# Reshaping a minibinder for a DUF4279 protein

A tyrosine sits in a loop of our target, the DUF4279 domain-containing protein from Undibacterium nitidum, next to strands rich in aromatic and acidic side chains. A 71-residue minibinder meets this surface mainly with its first helix and fourth strand. All structures and binding outcomes here are computed, not measured.

Target sequence: MPRAYVYFHISGEYLPLDQITREMGMEPTEQWSKGDRGKYVNERHKSGWSLRGPLDESNTVLRDHIEAFLPILETRIEAVKRFSENFDTYLVSVGYYDETASPGLSLSRSMVSRIAALGLALDADLYFAKDK

Starting binder: MKELAKIKEDNLTITAYEDGDNIIVRLDSDGKIDEYVFARKDLGEEFFDFIRNIKHEWRDADYDALKKIIQ

This is the structural model for those sequences.
Amino acid sequence: MPRAYVYFHISGEYLPLDQITREMGMEPTEQWSKGDRGKYVNERHKSGWSLRGPLDESNTVLRDHIEAFLPILETRIEAVKRFSENFDTYLVSVGYYDETASPGLSLSRSMVSRIAALGLALDADLYFAKDK
Amino acid sequence: MKELAKIKEDNLTITAYEDGDNIIVRLDSDGKIDEYVFARKDLGEEFFDFIRNIKHEWRDADYDALKKIIQ
Repeated sequence: MPRAYVYFHISGEYLPLDQITREMGMEPTEQWSKGDRGKYVNERHKSGWSLRGPLDESNTVLRDHIEAFLPILETRIEAVKRFSENFDTYLVSVGYYDETASPGLSLSRSMVSRIAALGLALDADLYFAKDK
Repeated sequence: MKELAKIKEDNLTITAYEDGDNIIVRLDSDGKIDEYVFARKDLGEEFFDFIRNIKHEWRDADYDALKKIIQ
């Protein structure tokens, strides 16, 4: 069952989580503080704030996900740029692929420029599951 | 138990072992140990979700060795 999605992620040792939510004007999909119990760790090593992009996971084409998400982030570009100056920020692209679909990640020059203008690093998590 | 992968980054060591029908993943961060057990038949999205979540903690580690366990 191939699927894909993107999310905006802020990472730092200590994050002002409530202020980030207020300045973004959107509730996060996930957030945590350093020291919190995580799903896979007893104590979080870093704080995190994440916001999932708007497209359905059944669309396996990451370019579509990024194109739909960029205007949302650009609406609050001043806040995003401030976070990028103070914390580590990423546009994370996730693909769960198999033999039936693995379109990968492809960006136009315009999309690359827009991601850079937001101050974001790009991270791609592409996973391929092979049938046995 | 057979070692399948070992990853080191800063204060983190991740080791994966095969134990029968299970994959055991051990996280050692400054002597703090967390262990997770994945049934081999269920390796897939849950295992990838595990990797993605660990990347939030240690983004720069080389997770290729873990991803290859599924292949």

That tyrosine is the target's Y40. Every substitution is in the binder, and each variant is built on and compared with the running best, initially the starting design.

## E57D

Is E57D favourable for binding? It is predicted to be very unfavourable. In helix 1, E57 forms a salt bridge with target R44 and hydrogen bonds to the backbone of target H45 and K46. Aspartate keeps the charge but may lack the reach here, although the variant cannot be placed reliably enough to tell.

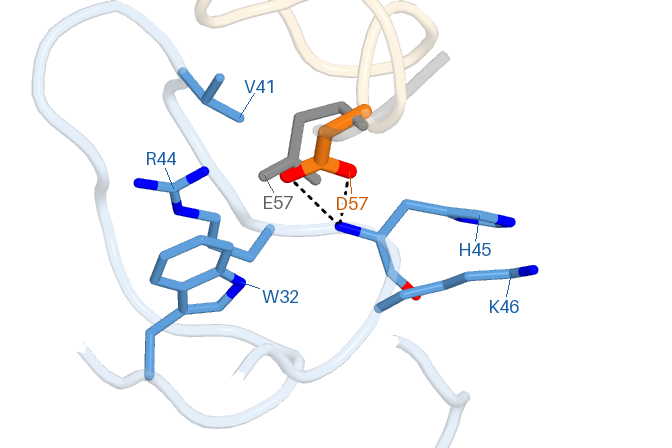
E57D near target R44, H45 and K46, with the old side chain gray, the new one orange and target residues blue. The close-ups each come from a single predicted structure, whose polar contacts are dashed; a bond that most other predictions lack is treated as absent in the text.

## H56N

Does H56N give the target a stronger partner? No, an equivalent one is predicted. Like histidine, asparagine at this helix 1 position hydrogen bonds to target Y7 and rests against H9 and W32, suggesting that the ring is dispensable.

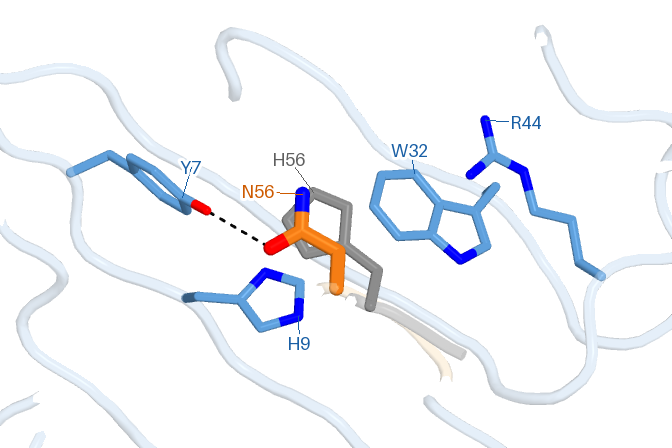
H56N beside target Y7, H9 and W32.

## F48S

How would F48S change the interaction? The prediction leaves it about the same. F48, in helix 1, lies against target Y96, Y127 and F128. Serine loses F128, but binder I51 now meets target Y127 and binder K67 pairs with target D125, perhaps compensating.

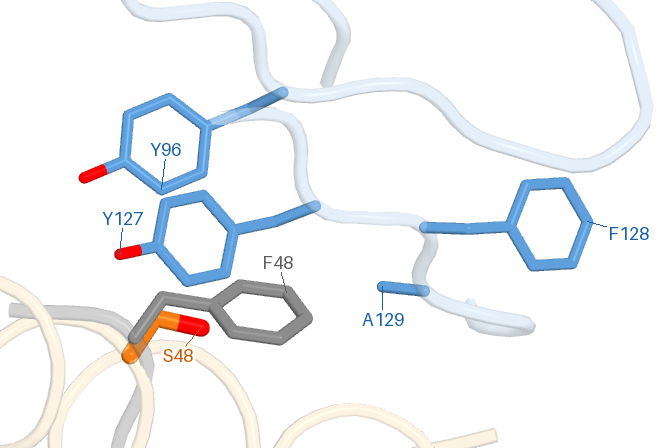
F48S beside target Y96, Y127 and F128.

## N53Q+E57D

What does N53Q+E57D do to complex formation? It is predicted to favour it, and this variant becomes the running best. Q53, in helix 1, stays against target Y40 and adds hydrogen bonds to R44. Binder D57 keeps the salt bridge to target R44 and the bond to H45's backbone, while losing V41 and K46.

E57D alone is damaging, so glutamine seems to accommodate the shorter acid, possibly by helping to hold the same arginine. N53Q is never tried by itself.

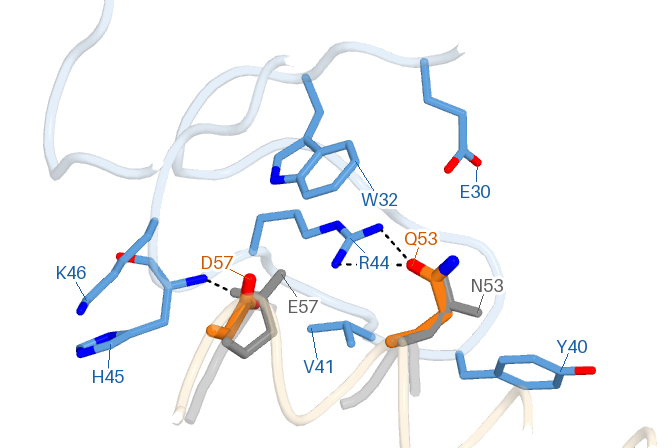
N53Q+E57D among target Y40, R44 and H45.

## H56Q

Is binding lower or higher after H56Q? Neither, according to the prediction. Glutamine keeps contact with target W32 but gives up Y7 and H9, so the histidine's hydrogen bond to Y7 appears optional.

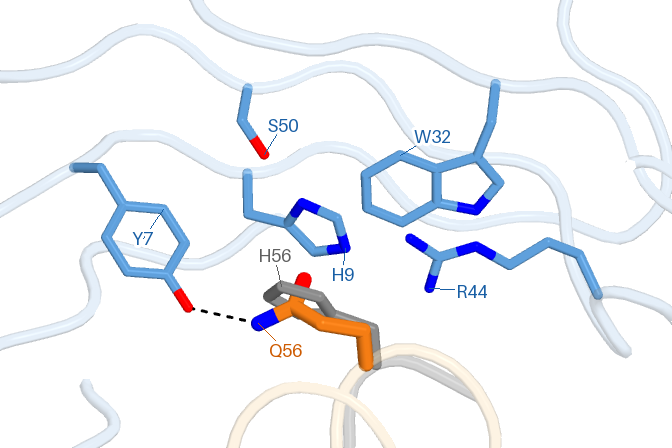
H56Q near target Y7, H9 and W32.

## I54P

Does I54P help or hurt binding? It is predicted to hurt badly. I54 leans on target Y40 from helix 1, and with proline there, no dependable bound arrangement emerges. Proline lacks the backbone NH that a helix needs for hydrogen bonding, so it probably distorts this central segment.

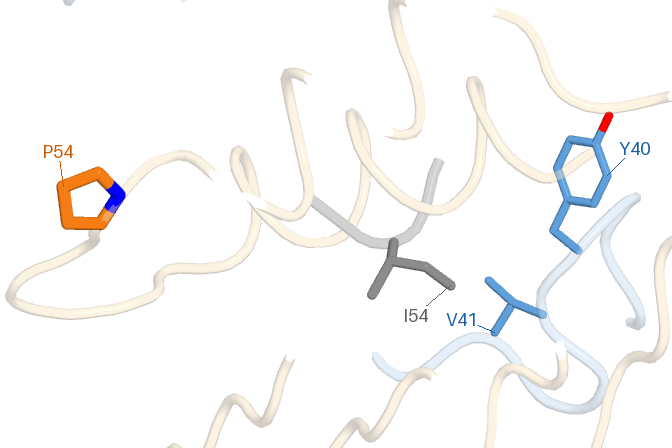
I54P laid onto the earlier design's pose, near target Y40 and V41.

## K32R+F48R

Does K32R+F48R make a stronger partner? No, the modelled partner is equivalent. On strand 4, R32 preserves the salt bridge to target E43. Binder R48 still lies against target Y96 and Y127, but loses F128 and brings positive charge near R3. New links from binder K67 to target D125 and L126 may offset that.

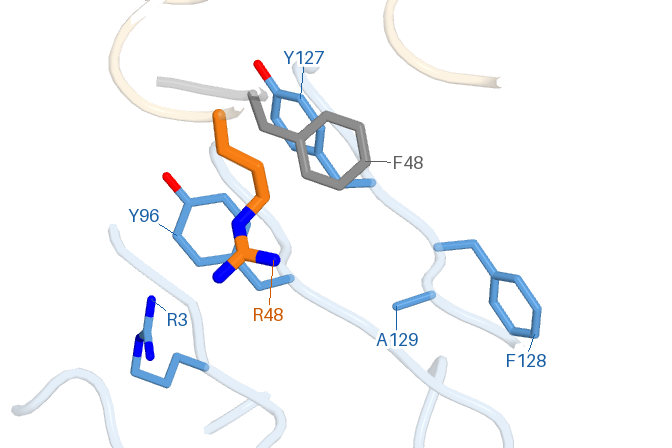
F48R beside target R3, Y96 and Y127.

## I54A

How would I54A affect the interaction? Little change is expected. Alanine gives up the contact with target Y40 but suits a helix well. This suggests that proline's damage at the same position comes from the backbone more than from losing isoleucine.

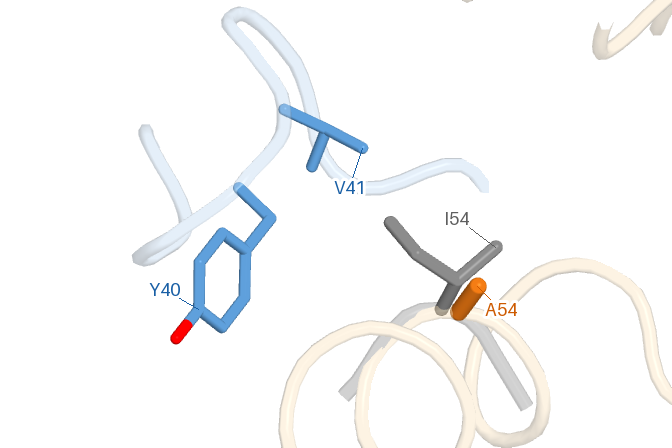
I54A near target Y40 and V41.

## F50I+K67M

How does complex formation fare with F50I+K67M? It is predicted to be strongly disfavoured. I50, in helix 1, still touches target Y40, while M67, in helix 2, loses lysine's contact with target Y127. The binder shifts, and its D49 salt bridge to target K39 and Q53 hydrogen bond to target R44 disappear. Either substitution, or both, could be responsible.

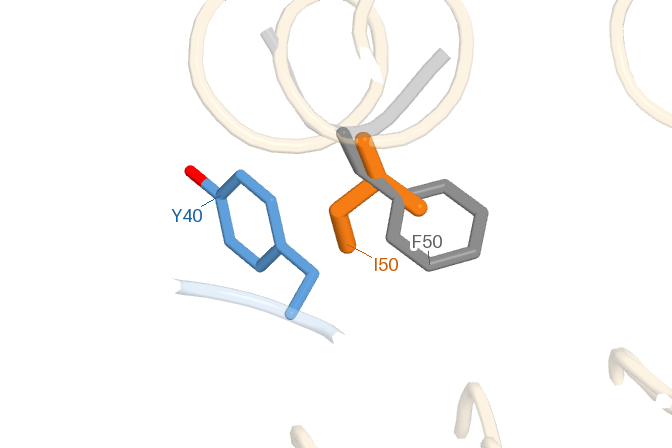
F50I beside target Y40.

## D34E+R52A

Does binding rise or fall with D34E+R52A? Predicted binding falls. From helix 1, R52 hydrogen bonds to target Y5 and Y7, which alanine cannot do. On strand 4, D34 hydrogen bonds to target N42, whereas the longer glutamate only grazes it. Both losses plausibly matter, but their effects cannot be separated.

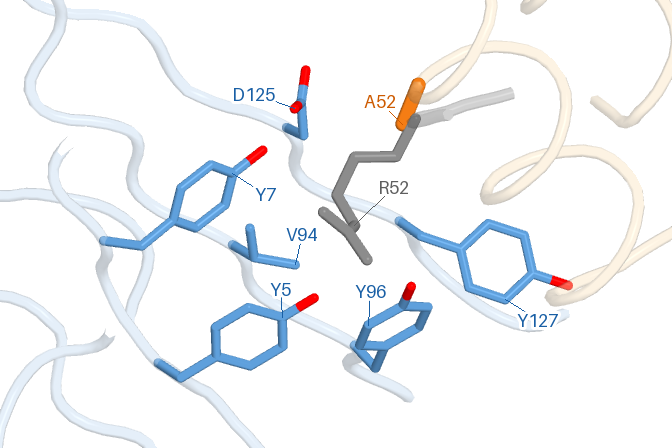
R52A near target Y5, Y7, V94 and D125.

## Q53H

Is Q53H favourable or unfavourable? It looks neutral in the prediction. Histidine preserves the contact with target Y40 and the hydrogen bonds to R44, which may be why it can stand in for glutamine. Also reaching target G38 and K39 brings no evident benefit.

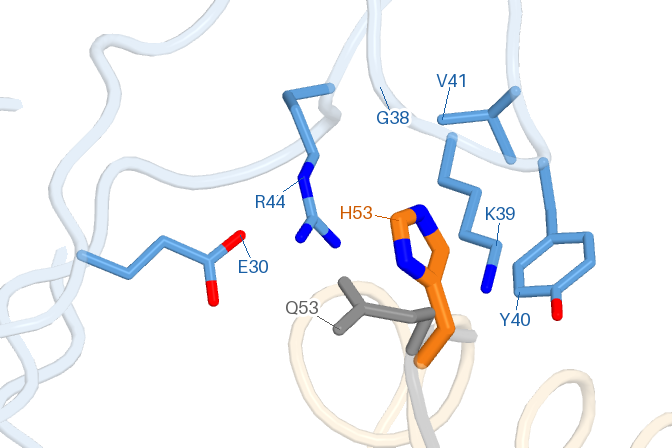
Q53H among target G38, K39, Y40 and R44.

## R59E

Does the target gain a stronger partner from R59E? No, a comparable one is predicted. This binder loop residue trades a salt bridge with target D123 for one with K46, and hydrogen bonds to S11 and Y90, though it nears the acidic D88. With both charges available on the target, either sign seems acceptable.

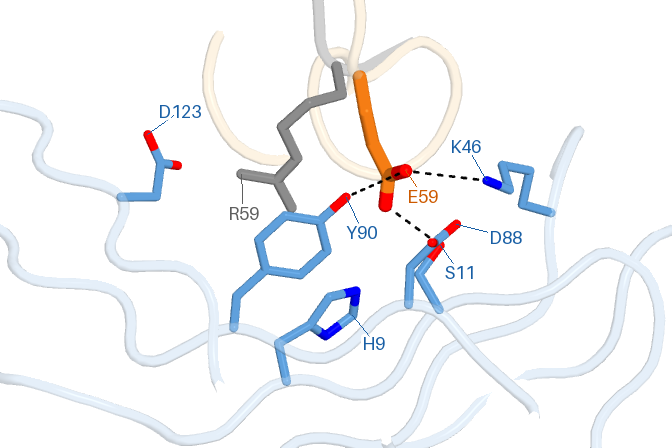
R59E among target S11, K46, Y90 and D123.

## D34I+R52P

What would D34I+R52P do to the interaction? It is expected to weaken it greatly, and no trustworthy placement of the binder is found. Neither new side chain can replace the hydrogen bonds to target N42, Y5 and Y7. Proline may also disrupt helix 1, but the pairing leaves the blame unresolved.

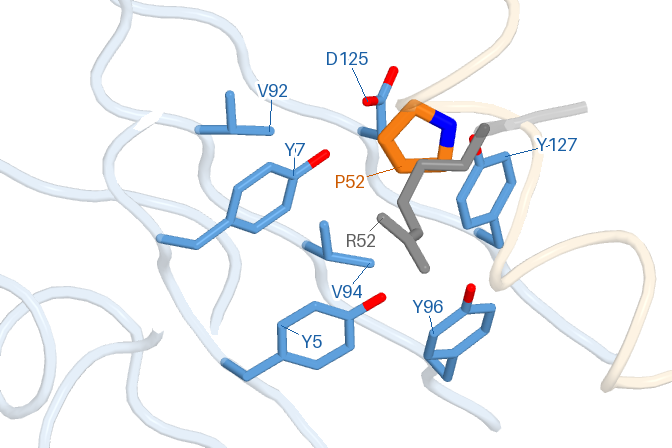
R52P near target Y5, Y7 and V94.

## F50Y

Does F50Y favour or disfavour the complex? It is predicted to favour it, and the variant becomes the running best. Tyrosine lies against target Y40 as phenylalanine does, with no hydrogen bond to the target seen for its hydroxyl. Elsewhere, binder D34 gains contact with target V41 and binder E45 with target Y127, while other contacts drop away. These changes do not clearly explain the gain.

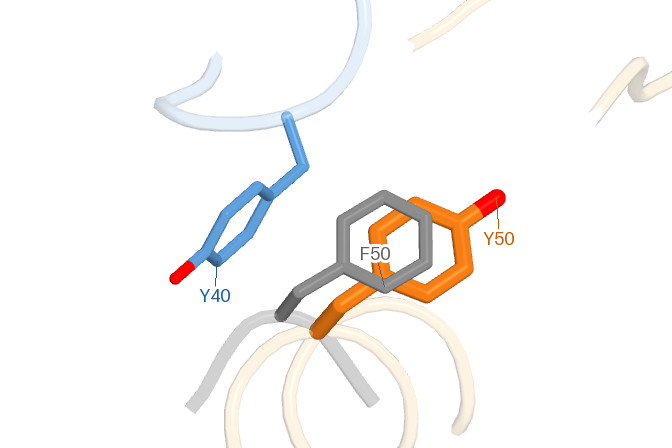
F50Y beside target Y40.

## Y36H+Y50K

Is binding higher or lower after Y36H+Y50K? Computed binding is much lower. Binder H36, on strand 4, and K50 both still touch target Y40, so the contacts alone give no explanation. Lysine may be a poor replacement for an aromatic surface, but the histidine could contribute too.

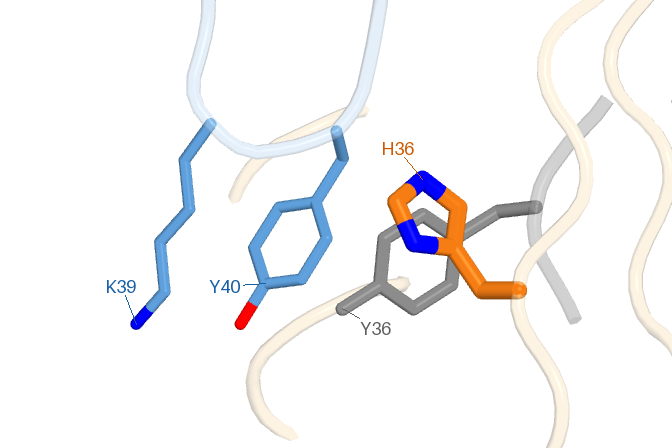
Y36H near target K39 and Y40.

## E45R

Is E45R good or bad for binding? It is predicted to be neutral. Reversing this helix 1 charge breaks the salt bridge with target R3 and puts like charge near the target's R3 and R52. A new salt bridge to the target's E57 may balance the cost, and contact with target Y96 persists.

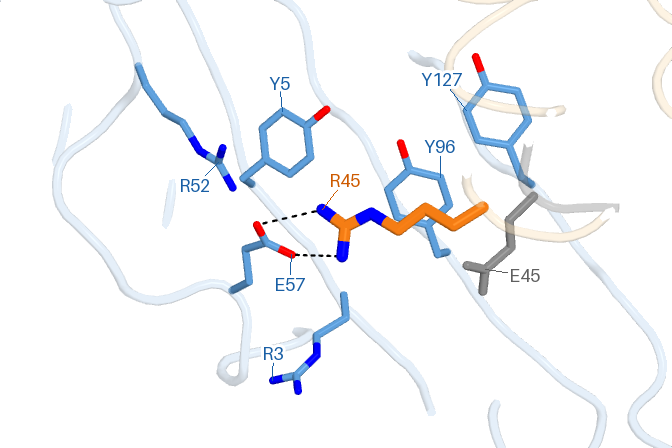
E45R among the target's R3, R52, E57 and Y96.

## Y36N

Does Y36N offer the target a stronger partner? Yes, a stronger one is predicted, and it becomes the running best. Asparagine keeps contact with target Y40 and hydrogen bonds to its backbone, a bond that tyrosine lacks once F50Y is present. Binder F38 also settles against Y40, perhaps because the smaller side chain makes room.

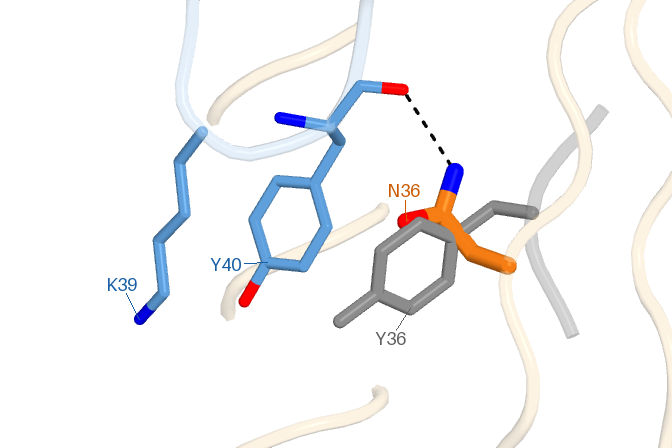
Y36N near target K39 and Y40.

## I70A

How would I70A alter the interaction? Hardly at all, by prediction. I70, in helix 2, has no lasting contact with the target, and alanine only brushes target F128, A129 and K130, as might be expected at the edge of an interface.

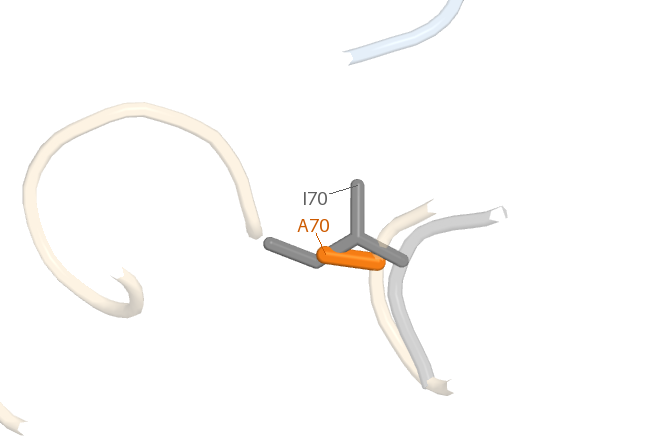
I70A, with no target residue close enough to draw.

## The design with Y36N+F50Y+N53Q+E57D

The overall best carries Y36N+F50Y+N53Q+E57D. It is predicted to bind far better than the starting design, and its interface is modelled with confidence.

Final binder: MKELAKIKEDNLTITAYEDGDNIIVRLDSDGKIDENVFARKDLGEEFFDYIRQIKHDWRDADYDALKKIIQ

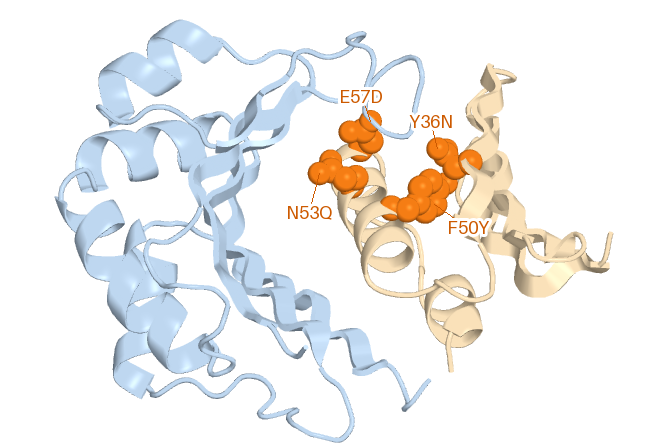
The final complex, with the target pale blue, the binder pale orange and the side chains of Y36N+F50Y+N53Q+E57D as orange spheres.

## What this target wants

The predictions favour a binder that surrounds target Y40, here using N36, F38, D49, Y50 and Q53. Tyrosine does best of the residues tried at binder position 50, as does a small amide that bonds to the target backbone at 36. Target R44 is held by an acid at 57 and a hydrogen-bonding side chain at 53. Aspartate fares well at 57 with glutamine or histidine at 53, but poorly with asparagine.

Across the target's strands, binder R52 bonds to Y5 and Y7, while binder K55, never varied, pairs with D123 and D125. Binder positions 45 and 59 accept either charge, and 48, 54, 56 and 70 tolerate smaller side chains.

The predictions argue against proline in helix 1 and against stripping the hydrogen bonds of binder D34 and R52 together. They also suggest keeping an aromatic ring at 50, although both variants that remove it carry a second substitution.